# Side-chain changes in a minibinder against a Nocardiopsis Mce-associated membrane protein

The target is an Mce-associated membrane protein from Nocardiopsis. The site combines a helical stretch, neighboring strands and the loops around them, and a 69-residue minibinder lays its second and third helices across it.

Target sequence: MAVTGCATDVSDPVSEPTRTPPALAAPASPSPEELALDAYRGMWGVVVEGSHEGAVGHPDLEEYASGQALELTTAMLHGAVATGEPATDPEVVDSDLTGSPATVSVEDCVDDSTWVVEDENEGMEGGSRLVAATVVANDGEWRVDDLWLESYGSC

Starting binder sequence: MTKEEIMREARELLDRSGLTEDERERAFFQGEEFYRALARRPDLSGEEPLEMVLRFARLLIEQRRRANR

On the target, Q68, E71, L72, A75 and M76 form the helical side of the site, while R129 and the run from D145 to L149 form the strand side. All structures and outcomes here are computed predictions, and no binding has been measured. Each candidate is made from, and compared with, the best design so far, called the reference.

## 1. A37L

Binder A37, on helix 2, rests against target A75. With leucine in its place, the candidate is predicted to bind far more tightly. L37 keeps the contact with A75 and also reaches target M76, so the longer side chain probably buries nonpolar surface that a methyl group leaves uncovered. This candidate becomes the reference.

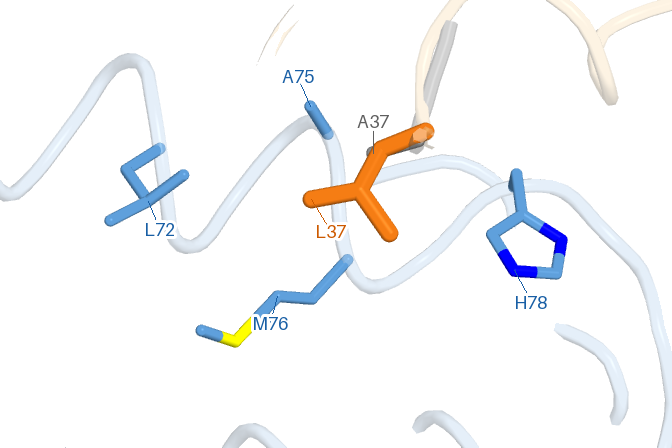
A37L beside target L72, A75, M76 and H78, with the old side chain in gray, the new one in orange and target residues in blue. In every panel, a dashed line is a polar contact in that particular model; the text goes by what most predictions agree on, which may be fewer bonds.

## 2. L59F

On helix 3, binder L59 lies against target Q68, and here it becomes phenylalanine. The candidate ranks far worse, so leucine stays. The calculation cannot place this binder reliably, which leaves no new contacts to read. A rigid aromatic ring may simply be too bulky so close to the target helix.

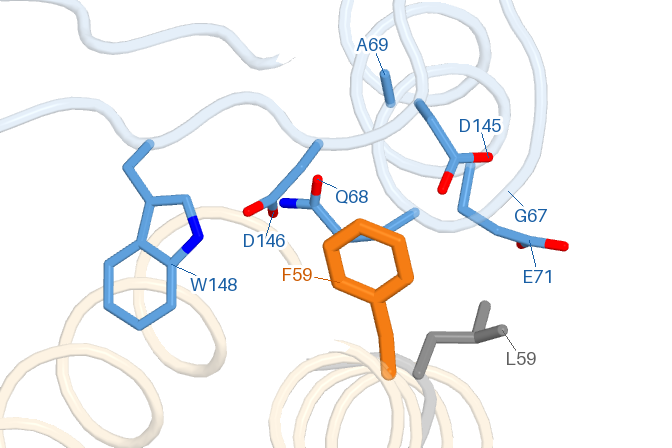
L59F laid onto the reference pose, near target G67, Q68, E71 and D146.

## 3. L38Y

Binder L38, on helix 2, only grazes target A75. Changing it to tyrosine gives a much lower predicted affinity and no dependable pose, and the change is dropped. So slight a contact does not explain the loss. One possibility is that the leucine supports the binder's own fold, which a large ring with a hydroxyl would disturb.

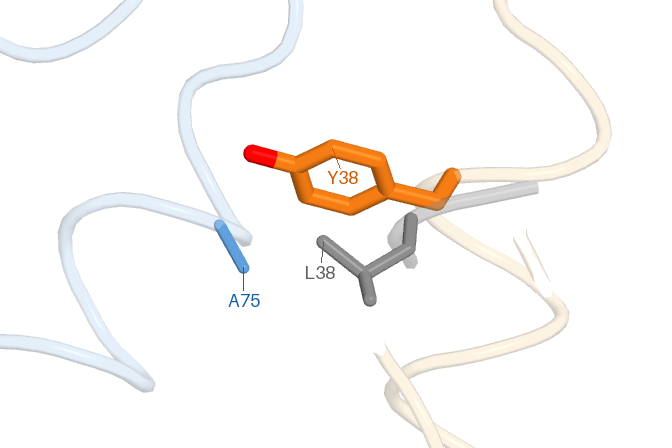
L38Y next to target A75.

## 4. R64P

Proline replaces binder R64, which sits late in helix 3 and forms a salt bridge with target D146. The candidate ranks about the same, and the reference keeps its arginine. P64 has no lasting contact with the target, and binder Q30 loses its packing against target L149. The salt bridge seems to contribute little, and proline, usually disruptive in a helix, may be tolerated because the chain ends soon after.

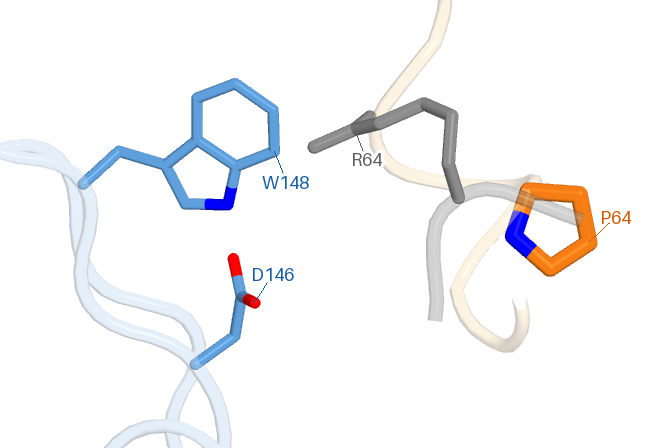
R64P with target D146 and W148.

## 5. Q30L

Binder Q30, on helix 2, lies against target W148 and L149 and hydrogen-bonds to the backbone of L149. Leucine here is strongly disfavored by the calculation and is not kept. The binder's placement becomes uncertain. A leucine side chain cannot hydrogen-bond, so it would likely leave a polar group on the target strand covered but without a partner.

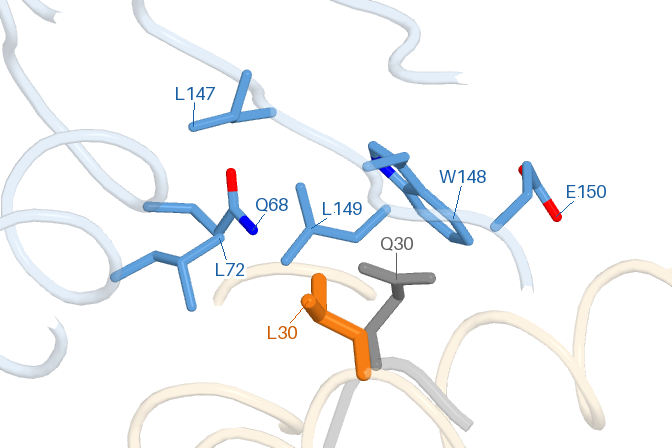
Q30L overlaid on the reference pose, with target L147, W148, L149 and E150.

## 6. L37V

Binder L37, in contact with target A75 and M76, is shortened to valine. This candidate is predicted to bind far more weakly, and L37 remains. No trustworthy complex emerges, but the result fits the comparison with alanine: valine probably falls short of M76. Its branch next to the backbone also suits a helix less well.

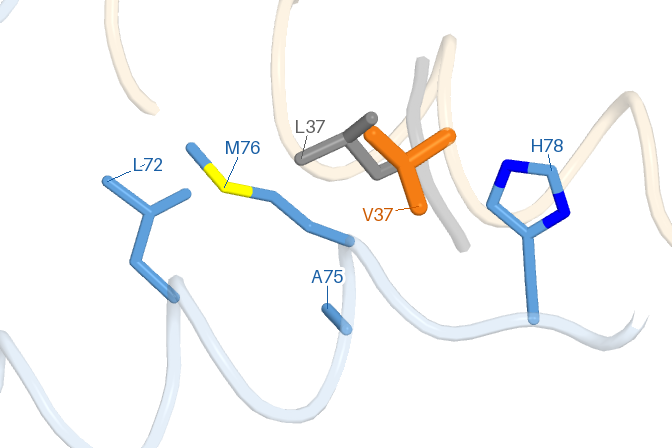
L37V among target L72, A75, M76 and H78.

## 7. Q30D

Aspartate takes the place of binder Q30, whose amide bonds to the backbone of target L149 beside W148. Predicted affinity is far lower, and the reference is unchanged. Without a reliable pose, the reason is an inference. Aspartate is polar, but it normally cannot donate a hydrogen bond, and it would bury a negative charge near target D146 and E150.

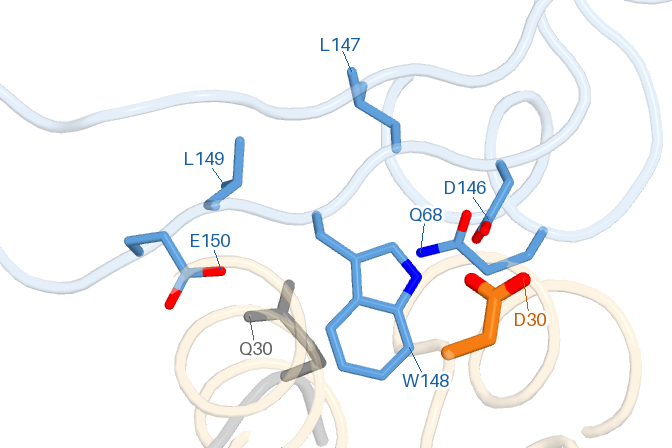
Q30D laid onto the reference pose, along the target stretch from D146 to E150.

## 8. A27S

Binder A27, on helix 2, sits against target W148, and serine adds a hydroxyl to it. Predicted affinity is essentially unchanged, so alanine is retained. S27 only brushes the tryptophan, while elsewhere binder R40 gains a salt bridge with target E120. These shifts may offset each other, or neither may matter much.

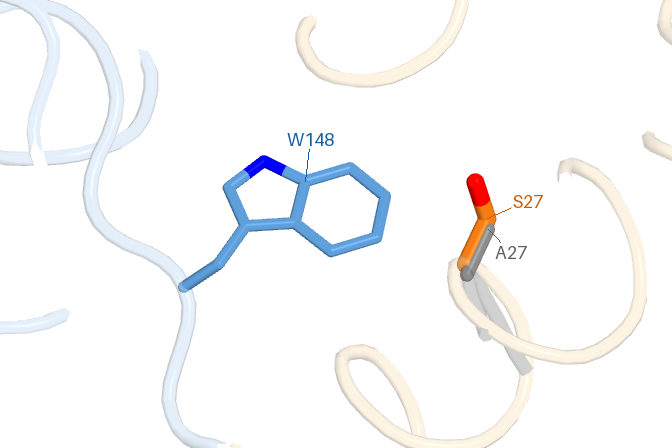
A27S beside target W148.

## 9. Q30R

This candidate puts arginine at binder position 30, where glutamine touches target W148 and bonds to the L149 backbone. It ranks far worse and is set aside. The calculation finds no convincing arrangement of the two chains. Arginine can donate hydrogen bonds, but it is probably too long for this space, and its charge would be costly to bury.

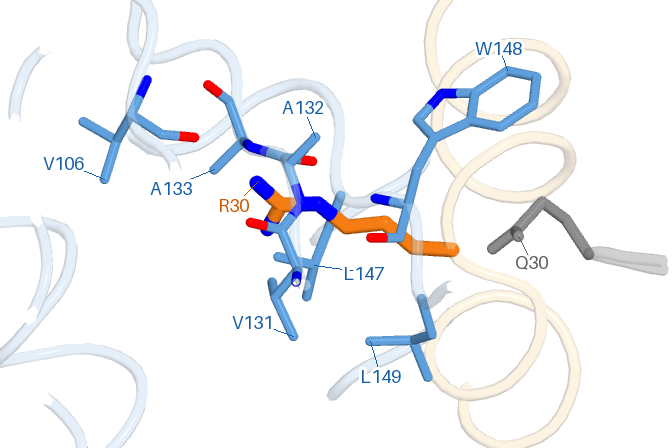
Q30R overlaid on the reference pose, with target V131, A132, A133, W148 and L149.

## 10. R41V

Binder R41, in the loop after helix 2, leans on target V56 and H78. The change to valine is favored by the calculation. V41 still touches H78, and the neighboring binder residue P42 now meets target V56. Arginine makes no salt bridge to the target here, so a compact nonpolar side chain may serve better, with less flexibility to lose on binding. The reference now carries A37L and R41V.

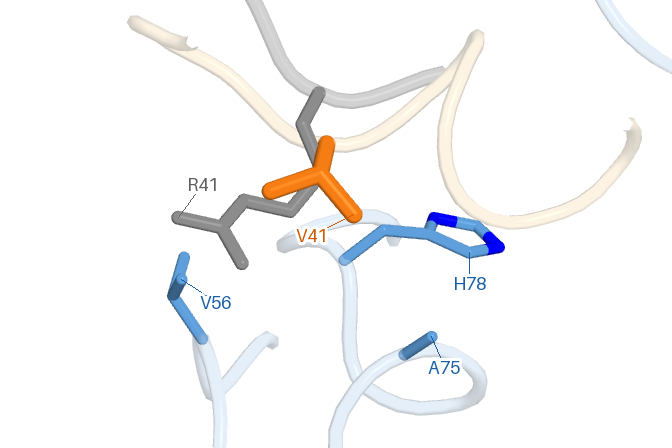
R41V with target V56, A75 and H78.

## 11. F56H

From helix 3, binder F56 spreads across target Q68, E71 and L72. With histidine there, the binder is predicted to bind much more weakly, and phenylalanine stays. The pose is too uncertain to interpret. Histidine keeps a flat ring but is smaller and more polar, which likely makes it a poor cover for L72 and the aliphatic parts of Q68 and E71.

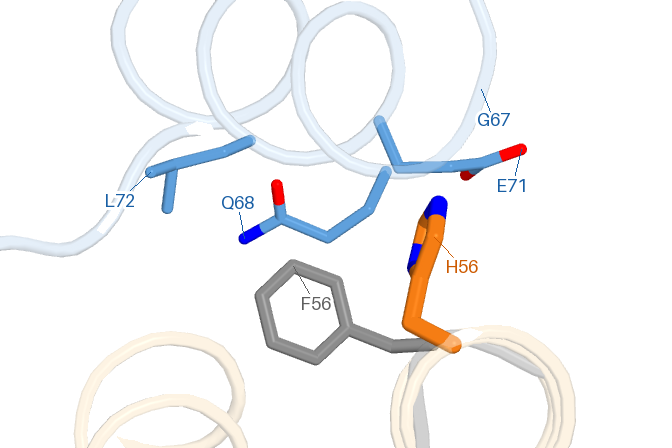
F56H laid onto the reference pose, facing target G67, Q68, E71 and L72.

## 12. E33Q

Binder E33, on helix 2, forms a salt bridge with target R129. Glutamine keeps nearly the same shape and removes the charge. The calculation strongly disfavors this change, which is not carried forward. Although no firm pose is available, the similarity of the two side chains points to the charge pairing with R129 as the important feature.

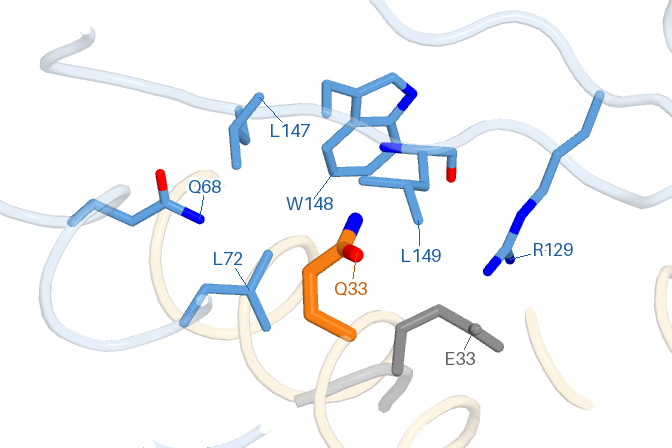
E33Q near target L72, R129 and L149.

## 13. F56V

Valine replaces the ring of binder F56, which covers target Q68, E71 and L72. The candidate ranks far worse, leaving the reference as it is, and its position on the target is unresolved. Valine is nonpolar but small, whereas histidine is aromatic but polar. Together they suggest that this patch needs a side chain that is both broad and hydrophobic.

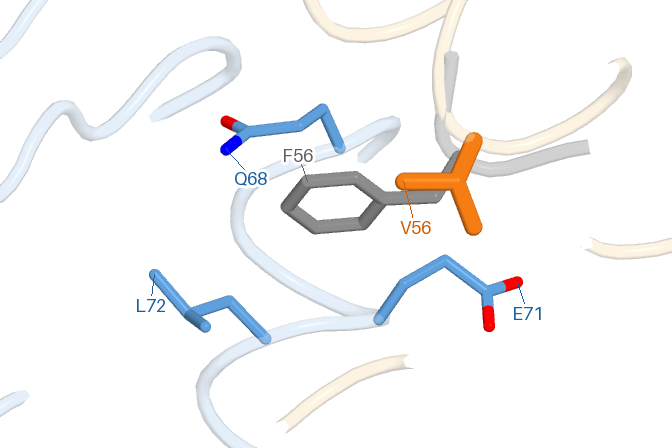
F56V overlaid on the reference pose, with target Q68, E71 and L72.

## 14. Q63M

Binder Q63, on helix 3, hydrogen-bonds to target D145 and rests on D146. Predicted affinity is much lower with methionine, so glutamine is kept. The new contacts cannot be assigned with confidence. Methionine has a similar reach but no amide, and the likely cost is the loss of hydrogen bonding at an acidic part of the strand.

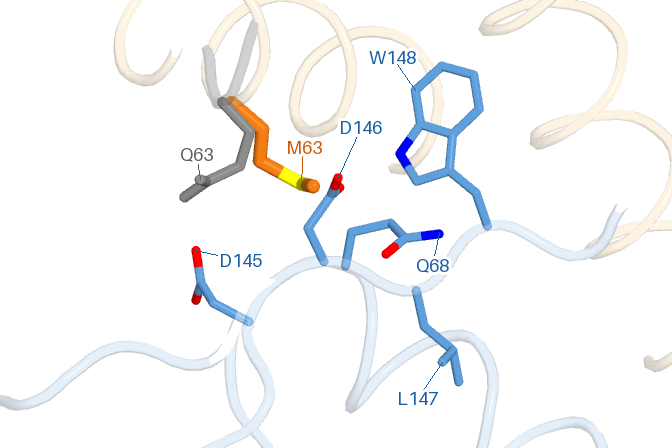
Q63M laid onto the reference pose, beside target D145, D146 and W148.

## 15. Q30N

Asparagine shortens binder Q30 by one methylene where it meets target W148 and L149 and bonds to the L149 backbone. The candidate is predicted to bind more tightly and becomes the reference. N30 preserves both the packing and the backbone hydrogen bond. Elsewhere, binder E33 gains contact with target L149 and binder Q63 gains a hydrogen bond to target W148, while binder F56 loses contact with target E71.

The shorter amide may let the binder settle closer to the strand. Aspartate and leucine are about the size of asparagine, yet both rank far worse than glutamine, as does arginine. The neutral amide therefore seems to be the requirement, with length a finer adjustment.

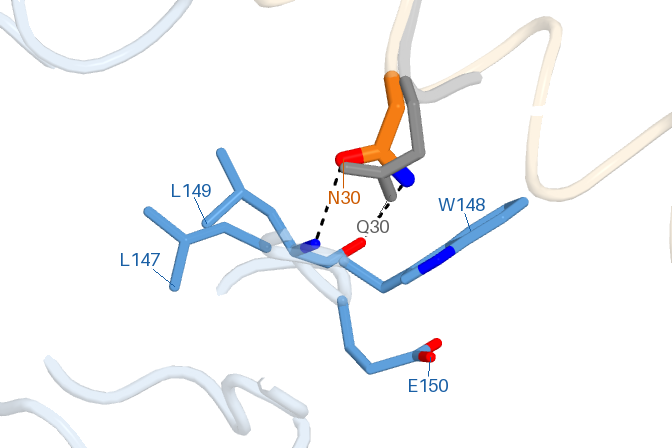
Q30N with target L147, W148, L149 and E150.

## 16. L59N

Binder L59, which in this reference touches target G67 and Q68, becomes asparagine. The change is heavily disfavored by the calculation, and leucine is retained. No reliable pose results, but a small polar group would plausibly give up the close hydrophobic fit against the target helix. Since phenylalanine also does poorly here, both shape and nonpolar character appear to count.

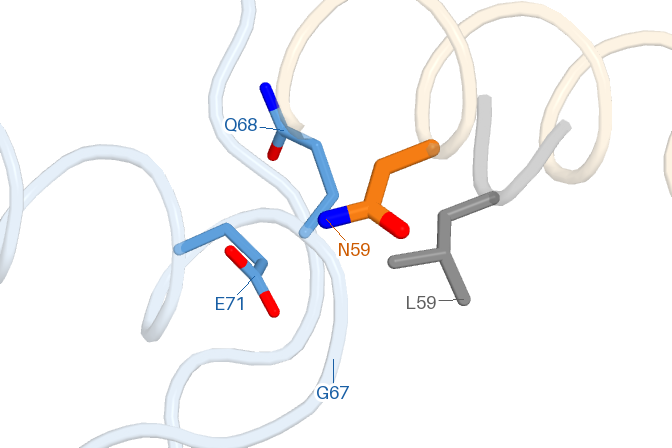
L59N next to target G67, Q68 and E71.

## The best design and what the target wants

The best design is candidate 15, which combines Q30N, A37L and R41V. It ranks far better than the start, and its interface is predicted with confidence.

Final binder sequence: MTKEEIMREARELLDRSGLTEDERERAFFNGEEFYRLLARVPDLSGEEPLEMVLRFARLLIEQRRRANR

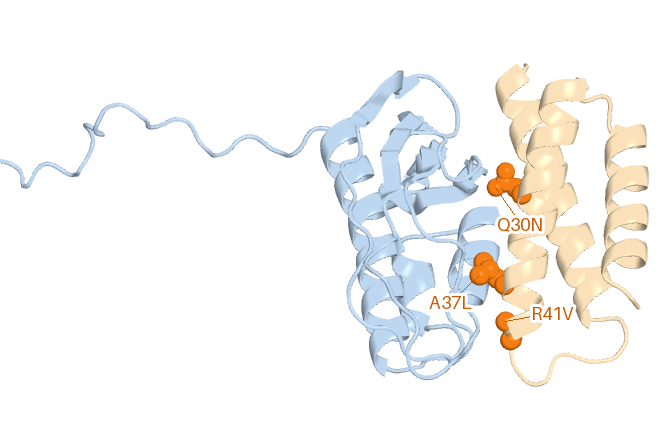
The whole final complex, with the target in pale blue, the binder in pale orange and the side chains changed by Q30N, A37L and R41V as orange spheres.

On the target's helical side, the predictions favor hydrophobic side chains of well-matched size. These are leucine at binder position 37 to reach target A75 and M76, phenylalanine at 56 over target Q68 and L72, and leucine at 59 against target G67 and Q68. In the binder's loop, valine is preferred to arginine at 41, beside target H78.

On the strand side, they favor specific polar partners. Binder position 30 calls for a neutral amide, preferably asparagine, to bond with the target L149 backbone. Position 33 calls for a negative charge facing target R129, and 63 for a hydrogen-bonding glutamine near target D146 and W148. Binder R26, A27, L60 and R64 also gather around W148, although serine at 27 and proline at 64 each make little difference. Other contacts, such as those of binder F29 and F34, are untested.

The predictions argue against valine at binder positions 37 and 56, histidine at 56, and a bulkier or more polar residue at 59. They also disfavor tyrosine at 38, removing the charge at 33, and giving up the amide at 30 or 63.